The target is a plasmid stabilization protein from Sphingobacteriaceae.

Target sequence, possibly one domain of the protein: MDYGLYFLDEVKSDIREAKDLYKTQKPGLEKRFAQEIKKSILKLQNHPKSYEIRYKNIRSVFTEVFPYAIHFFIDDKLKQVVIIAILHQSRNQNINQDR

Starting nanobody (VHH), numbered sequentially along the chain: QVQLQESGGGLVQAGGSLRLSCTASGRISSNYEIGWFRQAPGKDREFVAAIDRSEIFIDNAGSVKGRFTISRDNAKNTVYLQMNSLKPEDTAVYYCAAINLGSGYTVDGVDYWGQGTQVTVSS

Predicted starting complex, target first:
């Protein structure tokens, strides 16, 4: 049974900031970024517990093409993957304190 | 089962505007984007625009960028396509679609289709 998906509101700005960065570098690159993020989310939804807990109940997935990590926890009661942040890997050490 | 119902199609002169609506009935999983494809006579269905439930992922086809805006009202389970500066080339049947997240914007990634609404742009 696949897990449902929920995003914290802060993820909206995370994605917007990353897309703005890549669009400035090259128009169209922001669409590739969004697609790679979606592919990573689909993969983690299938077996979310296979990803190592980084801090408390927070798990992380590093994307392959872009230097970003998806940070999430699992709500077993609701059978949901809760995405709390999508950040450049250089910012990963602050996620558990900020969210 | 999810059912998608389009409305708002019609005949409009070039340069005009239309707003399409797609209302979903039934429970839509959070891993769907809702969006629009269109099919002109003699052509394949092509992607137009999509938006996910949380409005994290919003995308438009290059041919409509700057002219069409997709939005949604989750309280009404409705997705809107505001079409401005319409051209005769926009003439097509417009289909609402439930698109699997991460599947890409091909017809194979769509699990549920609406019945379609005709948009005709006269010159």
């Amino acid at each position: 049974m696949d897990y449902g998906l929920y995003f914290l509101d802060e993820v909206k700005s995370d994605i917007r900031e990353a897309k703005d960065l890549y669009k400035t570098q090259k128009p169209g690159l922001e669409k590739r970024f969004a697609q790679e993020i979606k592919k990573s989310i689909l993969k983690l939804q299938n077996h979310p517990k296979s990803y190592e807990i980084r801090y408390k109940n927070i798990r992380s997935v590093f994307t392959e093409v872009f230097p970003y990590a998806i940070h999430f926890f699992i709500d077993d009661k609701l059978k949901q993957v809760v995405i709390i942040a999508i950040l450049h890997q250089s910012r990963n050490q602050n996620i558990n304190q900020d969210r | 089962q999810v059912q998608l119902q389009e409305s708002g199609g019609g005949l409009v002169q070039a340069g005009g505007s239309l707003r399409l609506s797609c209302t979903a009935s039934g429970r839509i999983s959070s891993n769907y984007e809702i969006g629009w494809f269109r099919q002109a006579p003699g052509k394949d269905r092509e992607f137009v625009a999509a938006i996910d439930r949380s409005e994290i992922f919003i995308d438009n086809a290059g041919s409509v960028k700057g002219r069409f805006t997709i939005s949604r009202d989750n309280a009404k389970n409705t997705v809107y396509l505001q079409m401005n500066s319409l051209k005769p080339e926009d003439t097509a049947v417009y289909y609402c679609a439930a698109i699997n997240l991460g599947s890409g914007y091909t017809v194979d990634g769509v699990d549920y289709w609406g019945q379609g609404t005709q948009v005709t742009v006269s010159s």

All structures and binding effects described here are inferred by computation, and none has been measured.

If the variant with binder Phe57 to Gln and Gly102 to Thr is tested, it is expected to come out far behind its parent, the starting nanobody. In the parent, Phe57 of CDR2 rests against target Phe7, on a strand, and Ala34, Ile37, Lys38 and Ile41, on a helix. Gly102 of CDR3 only grazes target Lys38 and Lys39. The variant cannot be placed reliably on the target, so its contacts are unknown. A polar amide is probably a poor replacement for a phenyl ring on this largely nonpolar surface, although Thr102 may share the cost. The parent is kept.

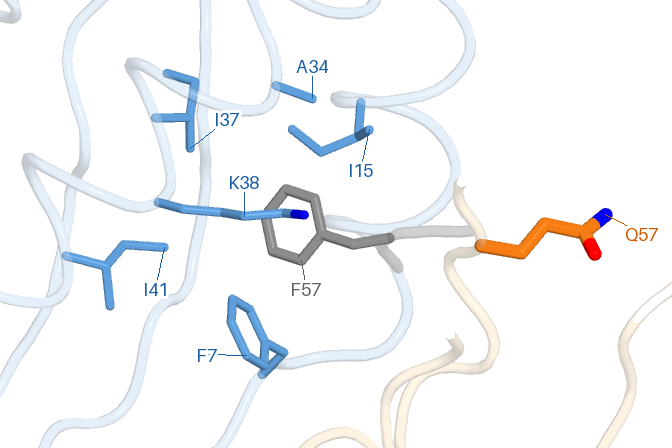
Binder Phe57 to Gln is overlaid on the parent's pose near target Phe7, Ala34, Ile37, Lys38 and Ile41, with the old side chain gray, the new one orange and target residues blue. The close-ups each come from a single predicted structure, whose polar contacts are dashed; the text follows the consensus of the predictions, so the two can differ.

Binder Ile56 to Thr with Phe57 to His appears highly detrimental to predicted binding. Ile56 of CDR2 lies against target Phe7, Val11, Lys12 and Ile15 in the parent, extending the hydrophobic patch formed by its neighbour. Again, no dependable binding arrangement emerges. Threonine keeps a branched shape and histidine keeps a ring, but both are smaller and more polar, which plausibly weakens the patch. Neither substitution is retained.

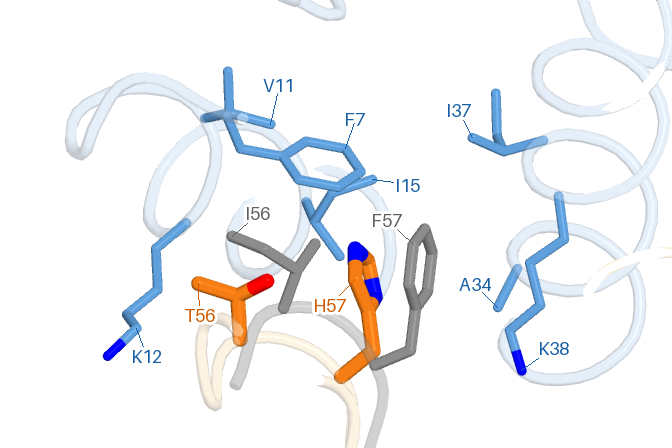
Binder Ile56 to Thr and Phe57 to His are overlaid on the parent's pose near target Phe7, Val11, Lys12, Ile15, Ile37 and Lys38.

Modelled binding by the variant with binder Ser30 to Asp and Gly104 to Gln surpasses that of the parent. In CDR1, Asp30 does what serine did, touching target Leu5 and forming a hydrogen bond to its backbone. In CDR3, Gln104 brushes target Gln35, whereas glycine had no lasting contact. These small differences do not explain the gain or show which substitution produces it. Both are carried forward in the new parent.

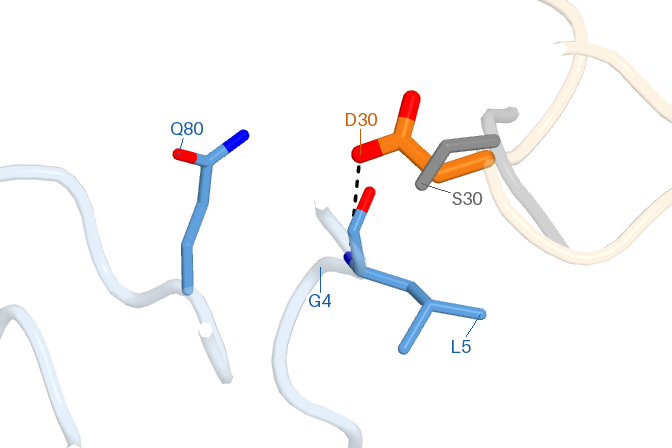
Binder Ser30 to Asp is shown with target Gly4, Leu5 and Gln80.

The variant with binder Ser54 to Phe and Ser103 to Asn gives a gain in predicted affinity. Ser54 of CDR2 contacts only target Phe7, while Phe54 spreads along the strand over Leu5, Tyr6 and Phe7. Asn103 of CDR3 makes only glancing contact with target Gln35, as serine did. Elsewhere, binder Ile58 gains a backbone hydrogen bond to target Lys19. Wider coverage of the strand by the ring is a plausible cause, although the substitutions are not separated. This variant becomes the parent.

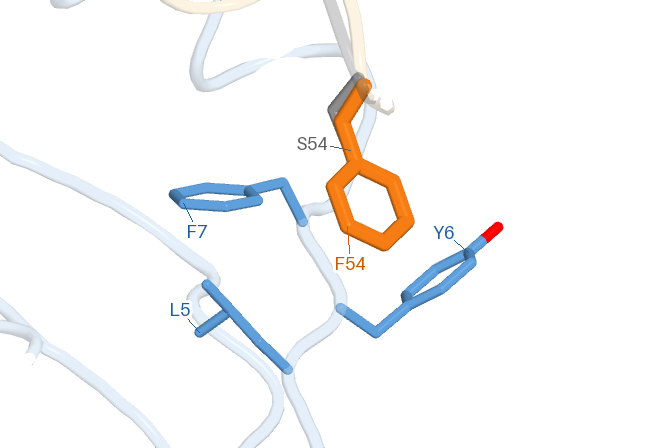
Binder Ser54 to Phe is shown with target Leu5, Tyr6 and Phe7.

If binder Ile34 to Thr is tested, it is predicted to come out about level with the parent. Neither side chain at this CDR1 position makes a persistent contact with the target, which fits the neutral result. The parent keeps Ile34.

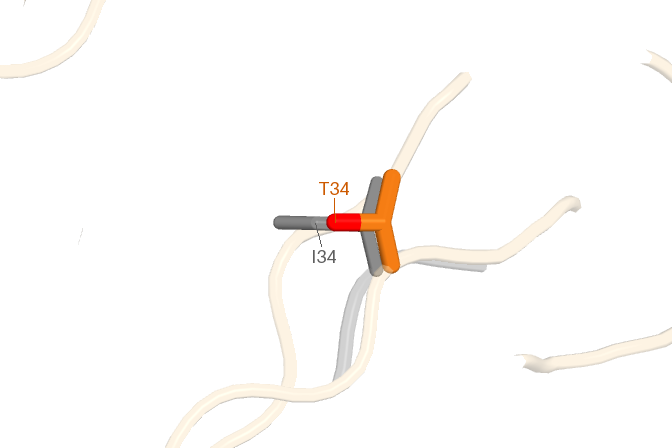
Binder Ile34 to Thr is shown, with no target residue near enough to draw.

Binder Asn31 to Tyr with Phe54 to Leu appears very harmful to computed binding. In the parent, Asn31 of CDR1 forms a hydrogen bond to target Gln45, and Phe54 covers the target strand from Leu5 to Phe7. The variant's position on the target is uncertain. Tyrosine may be too bulky to replace the short amide, and leucine may cover the strand less well than a flat ring, but either could account for the loss. Both are discarded.

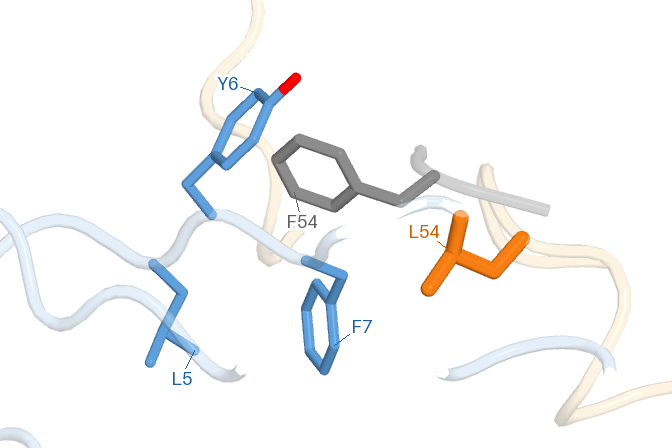
Binder Phe54 to Leu is shown beside target Leu5, Tyr6 and Phe7.

Predicted binding by the variant with binder Phe57 to Leu trails that of the parent by a wide margin. In this parent, the ring sits among target Ile15, Ile37, Lys38 and Ile41, between two helices. With leucine, no trustworthy model of the complex is obtained. Because this substitution is made alone and preserves nonpolar character, it suggests that hydrophobicity is insufficient and that the site needs the size or flat shape of phenylalanine. Phe57 stays.

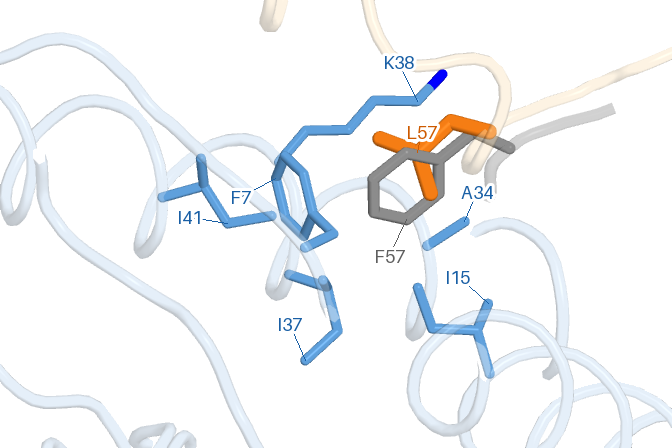
Binder Phe57 to Leu is shown among target Phe7, Ile15, Ala34, Ile37, Lys38 and Ile41.

The variant with binder Leu101 to Phe gives a large loss in predicted affinity. Both side chains at this CDR3 position lie against target Lys38 and Leu42, so the ring finds no new partner. Meanwhile, the salt bridge from binder Glu55 to target Lys12 disappears. The bulkier residue may shift the nanobody enough to disturb another part of the interface. The parent is unchanged.

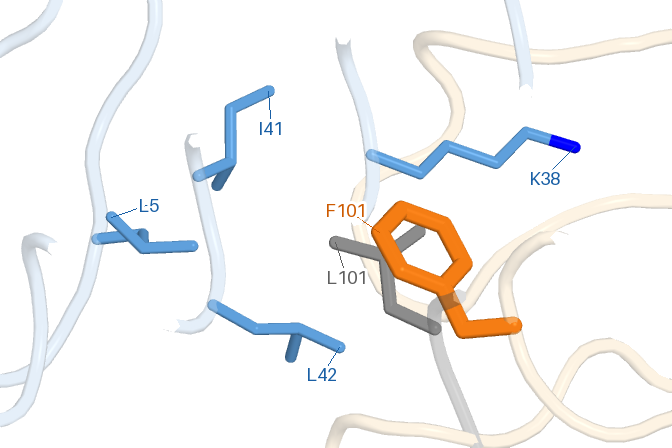
Binder Leu101 to Phe is shown with target Leu5, Lys38, Ile41 and Leu42.

If binder Ile56 to Leu and Leu101 to Tyr are tested together, the variant is expected to fall behind the parent. Leu56 keeps the partners of isoleucine, Tyr101 reaches target Ile41 as well as Lys38 and Leu42, and binder Asp59 gains a salt bridge to target Lys19. However, binder Asp30 and Asn31 lose their hydrogen bonds to target Leu5 and Gln45, and binder Phe54 leaves target Tyr6. These losses seem to outweigh the added contacts, and neither substitution is adopted.

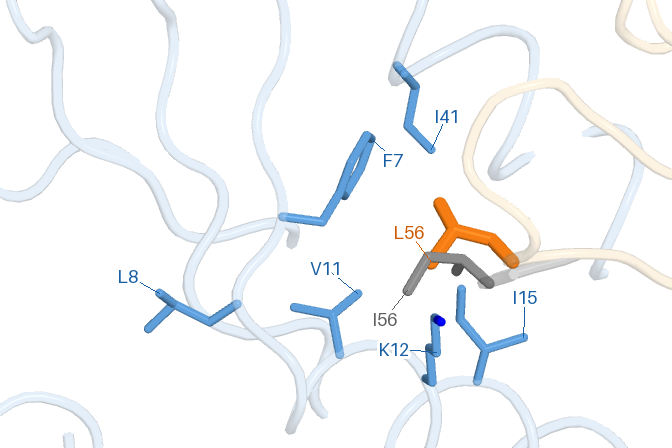
Binder Ile56 to Leu is shown near target Phe7, Val11, Lys12 and Ile15.

Binder Tyr105 to Glu appears strongly detrimental to modelled binding. Tyr105 of CDR3 forms a hydrogen bond to target Lys38. Glutamate replaces this with a salt bridge, but the bridge between binder Glu55 and target Lys12 is lost. Target Lys38 already pairs with binder Glu33 in the starting complex, so another carboxylate may add too little to repay its removal from water and the loss of the ring. Tyr105 is retained.

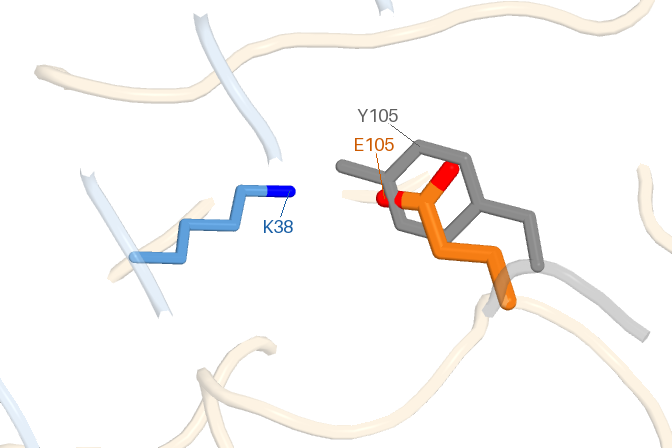
Binder Tyr105 to Glu is shown beside target Lys38.

Computed binding by the variant with binder Ile56 to Met and Asp59 to Met falls far short of the parent's. Met56 touches the same target residues as isoleucine, while Met59, also in CDR2, leans on target Lys31 without the salt bridge that aspartate made. Binder Asn31 gains contact with target Leu42, and binder Ile58 loses its backbone hydrogen bond to target Lys19. The missing charge pair and the flexibility of methionine could both contribute. The parent stands.

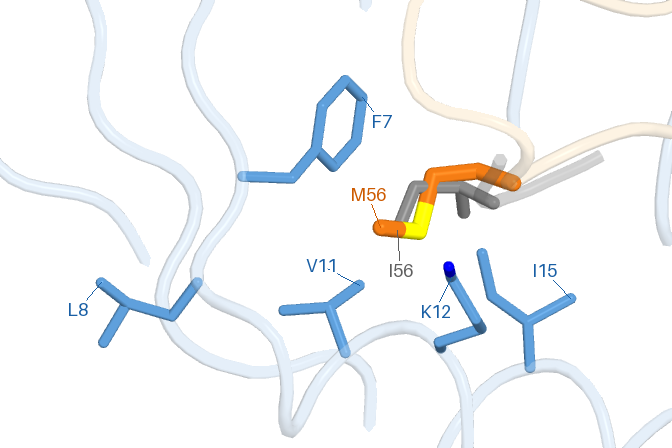
Binder Ile56 to Met is shown with target Phe7, Leu8, Val11, Lys12 and Ile15.

The variant with binder Phe57 to Asn and Tyr105 to Leu shows a steep drop in predicted affinity. It gives up both the ring lodged between the target helices and the hydroxyl that bonds to target Lys38. Its placement is too uncertain for new contacts to be assigned. The result agrees with the earlier sensitivity of binder position 57, but the effect of Leu105 cannot be separated. Neither substitution is carried forward.

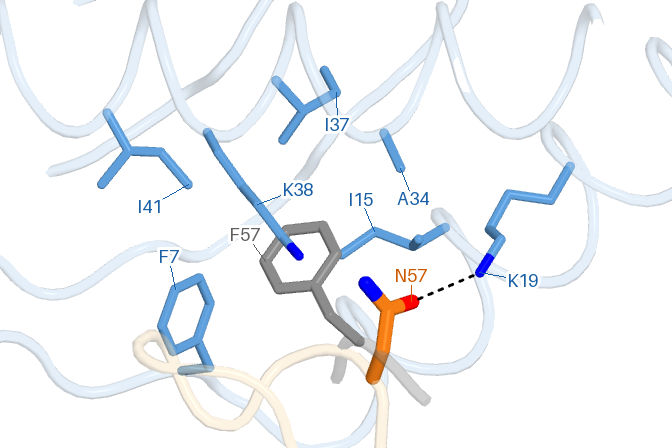
Binder Phe57 to Asn is shown among target Phe7, Ile15, Ala34, Ile37, Lys38 and Ile41.

If binder Asn31 to Gln is tested, it is predicted to come out behind the parent. The longer side chain rests on target Leu42 instead of forming a hydrogen bond to Gln45. Binder Glu55 also loses its salt bridge to target Lys12, and binder Phe57 its contact with target Ile15. Since the amide group is conserved, its reach seems to matter. The parent keeps Asn31.

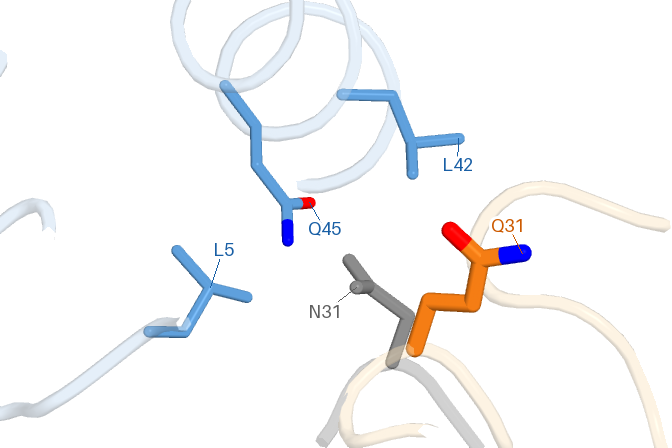
Binder Asn31 to Gln is shown with target Leu5, Leu42 and Gln45.

Binder Phe54 to Tyr with Phe57 to Ile appears severely damaging to predicted binding. The first substitution adds a hydroxyl to the ring covering the target strand, and the second puts a smaller, branched residue where the parent meets target Ile15, Ile37, Lys38 and Ile41. No reliable complex results. By analogy with leucine, Ile57 could be enough to explain this, so tolerance of Tyr54 remains unknown. Both are set aside.

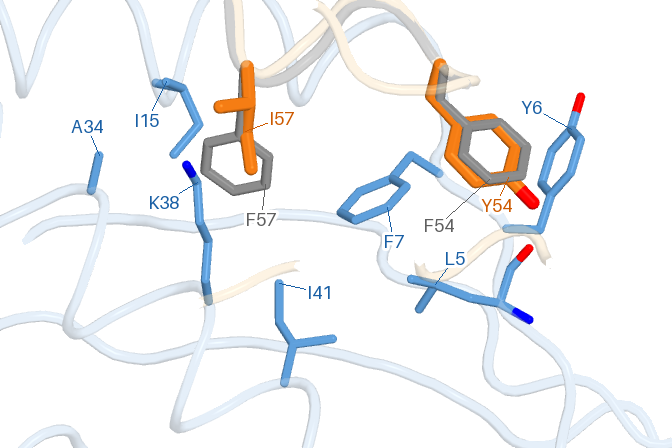
Binder Phe54 to Tyr and Phe57 to Ile are overlaid on the parent's pose near target Leu5, Tyr6, Phe7, Ile15, Lys38 and Ile41.

Modelled binding by the variant with binder Asp30 to Ser resembles that of the parent. The restored serine touches target Leu5 and keeps the hydrogen bond to its backbone, so a negative charge seems unnecessary here. This hints that binder Gln104 contributed to the earlier joint gain, although the parent has changed since then. Asp30 remains in place.

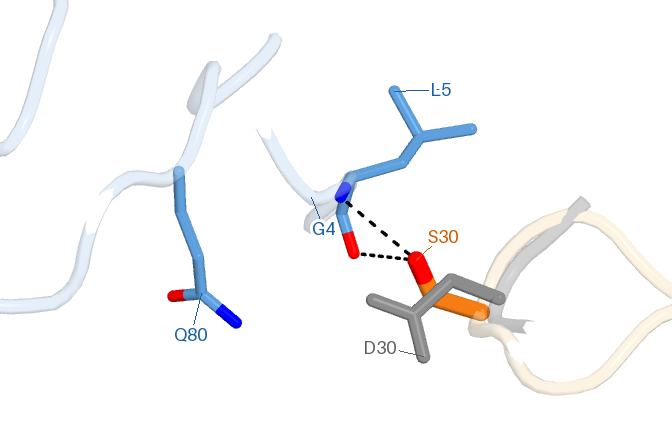
Binder Asp30 to Ser is shown with target Gly4, Leu5 and Gln80.

The variant with binder Tyr32 to Leu gives a gain in predicted affinity. Neither residue at this CDR1 position holds a steady contact with the target, so the contacts do not explain the result. An indirect effect on the loop, which presents binder Asn31 and Glu33 to the target, is possible. Leu32 is carried forward in the new parent.

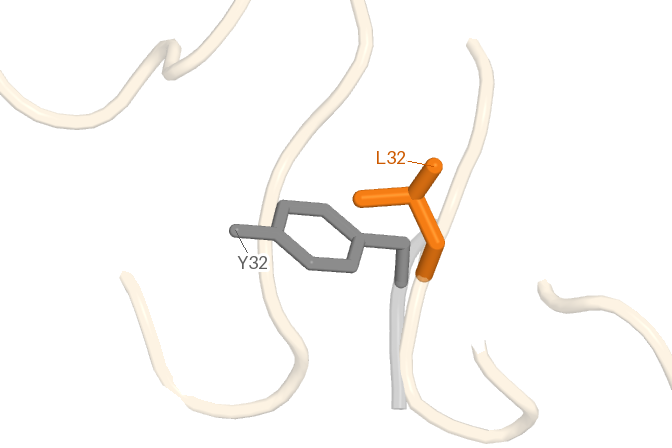
Binder Tyr32 to Leu is shown, with no target residue close enough to include.

If binder Leu101 to Val and Gly102 to Leu are tested together, the variant is expected to come out far behind the parent. Leu101 contacts target Lys38 in this parent, whereas Val101 contacts Leu42. Leu102 preserves the backbone hydrogen bond that glycine makes to target Gln35 and adds packing against Lys38, Lys39 and Leu42. However, binder Asp30 loses its hold on target Leu5, and binder Asn31 its hydrogen bond to target Gln45. Redistributing bulk in CDR3 may lever CDR1 away. The parent is kept.

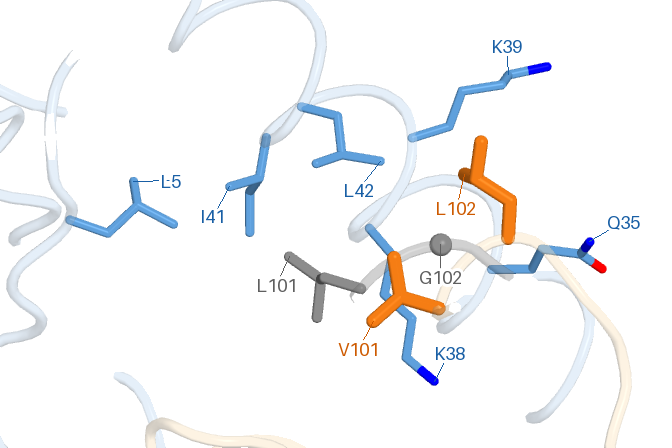
Binder Leu101 to Val and Gly102 to Leu are shown near target Gln35, Lys38, Lys39 and Leu42.

Binder Asp30 to Asn with Phe54 to Ala appears highly detrimental to computed binding. Asn30 still bonds to the backbone of target Leu5 but no longer packs against that residue. Ala54 reaches only target Phe7, giving up Leu5 and Tyr6. The salt bridge from binder Glu55 to target Lys12 and the backbone hydrogen bond from binder Asn60 to target Lys31 also vanish. Loss of the ring is a plausible cause, given that position 30 tolerates serine, but Asn30 may contribute. Neither is retained.

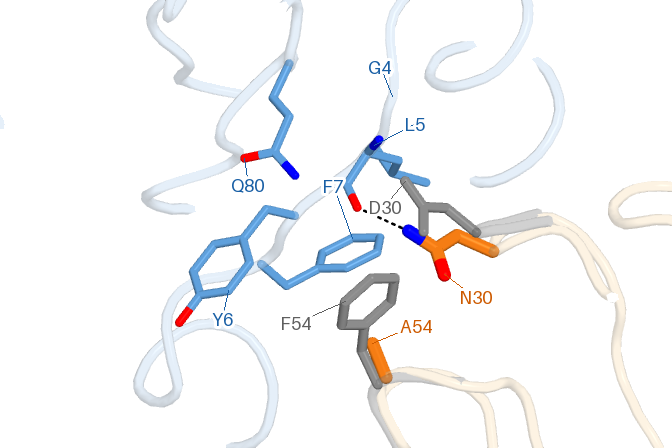
Binder Asp30 to Asn and Phe54 to Ala are shown with target Gly4, Leu5, Tyr6, Phe7 and Gln80.

The best design overall carries Ser30 to Asp, Tyr32 to Leu, Ser54 to Phe, Ser103 to Asn and Gly104 to Gln. It is predicted to bind far better than the starting nanobody, and its interface is modelled with confidence.

Final sequence: QVQLQESGGGLVQAGGSLRLSCTASGRISDNLEIGWFRQAPGKDREFVAAIDRFEIFIDNAGSVKGRFTISRDNAKNTVYLQMNSLKPEDTAVYYCAAINLGNQYTVDGVDYWGQGTQVTVSS

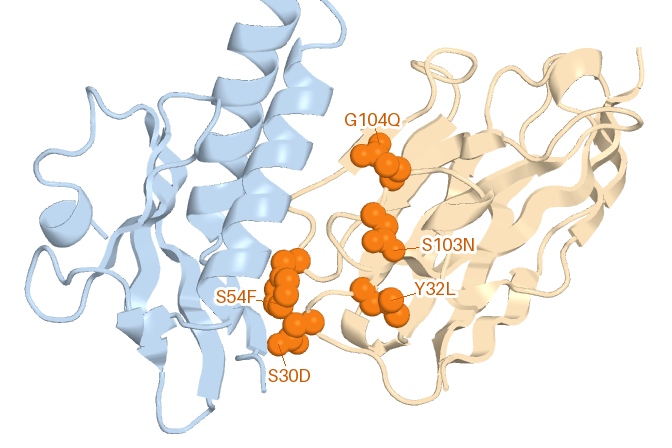
The whole final complex is shown with the target pale blue, the binder pale orange and the side chains that differ from the start as orange spheres.

For this target, the predictions favor a hydrophobic CDR2. Binder Phe57 sits against target Ala34, Ile37, Lys38 and Ile41, and every variant replacing it fares far worse, even with leucine alone. Binder Ile56 suits the surface around target Val11 and Ile15, and binder Phe54 covers the target strand from Leu5 to Phe7, although the evidence for these two comes from paired substitutions.

Around this core, the favored binder has a short polar residue, Asp or Ser, at position 30 for the backbone of target Leu5, and Asn31 for target Gln45. Its acidic Glu33, Glu55 and Asp59 pair with target Lys38, Lys12 and Lys31, respectively, though none is varied alone. In CDR3, it keeps the medium-sized Leu101 and hydrogen-bonding Tyr105 at target Lys38, and the small Gly102 near target Gln35. Leucine is preferred to tyrosine at binder position 32, despite making no steady contact.

The predictions argue against shrinking the CDR2 rings or making that patch polar, lengthening binder residue 31, and placing an aromatic residue at 101 or glutamate at 105. They also disfavor added local contacts that come at the expense of hydrogen bonds and salt bridges elsewhere in the interface.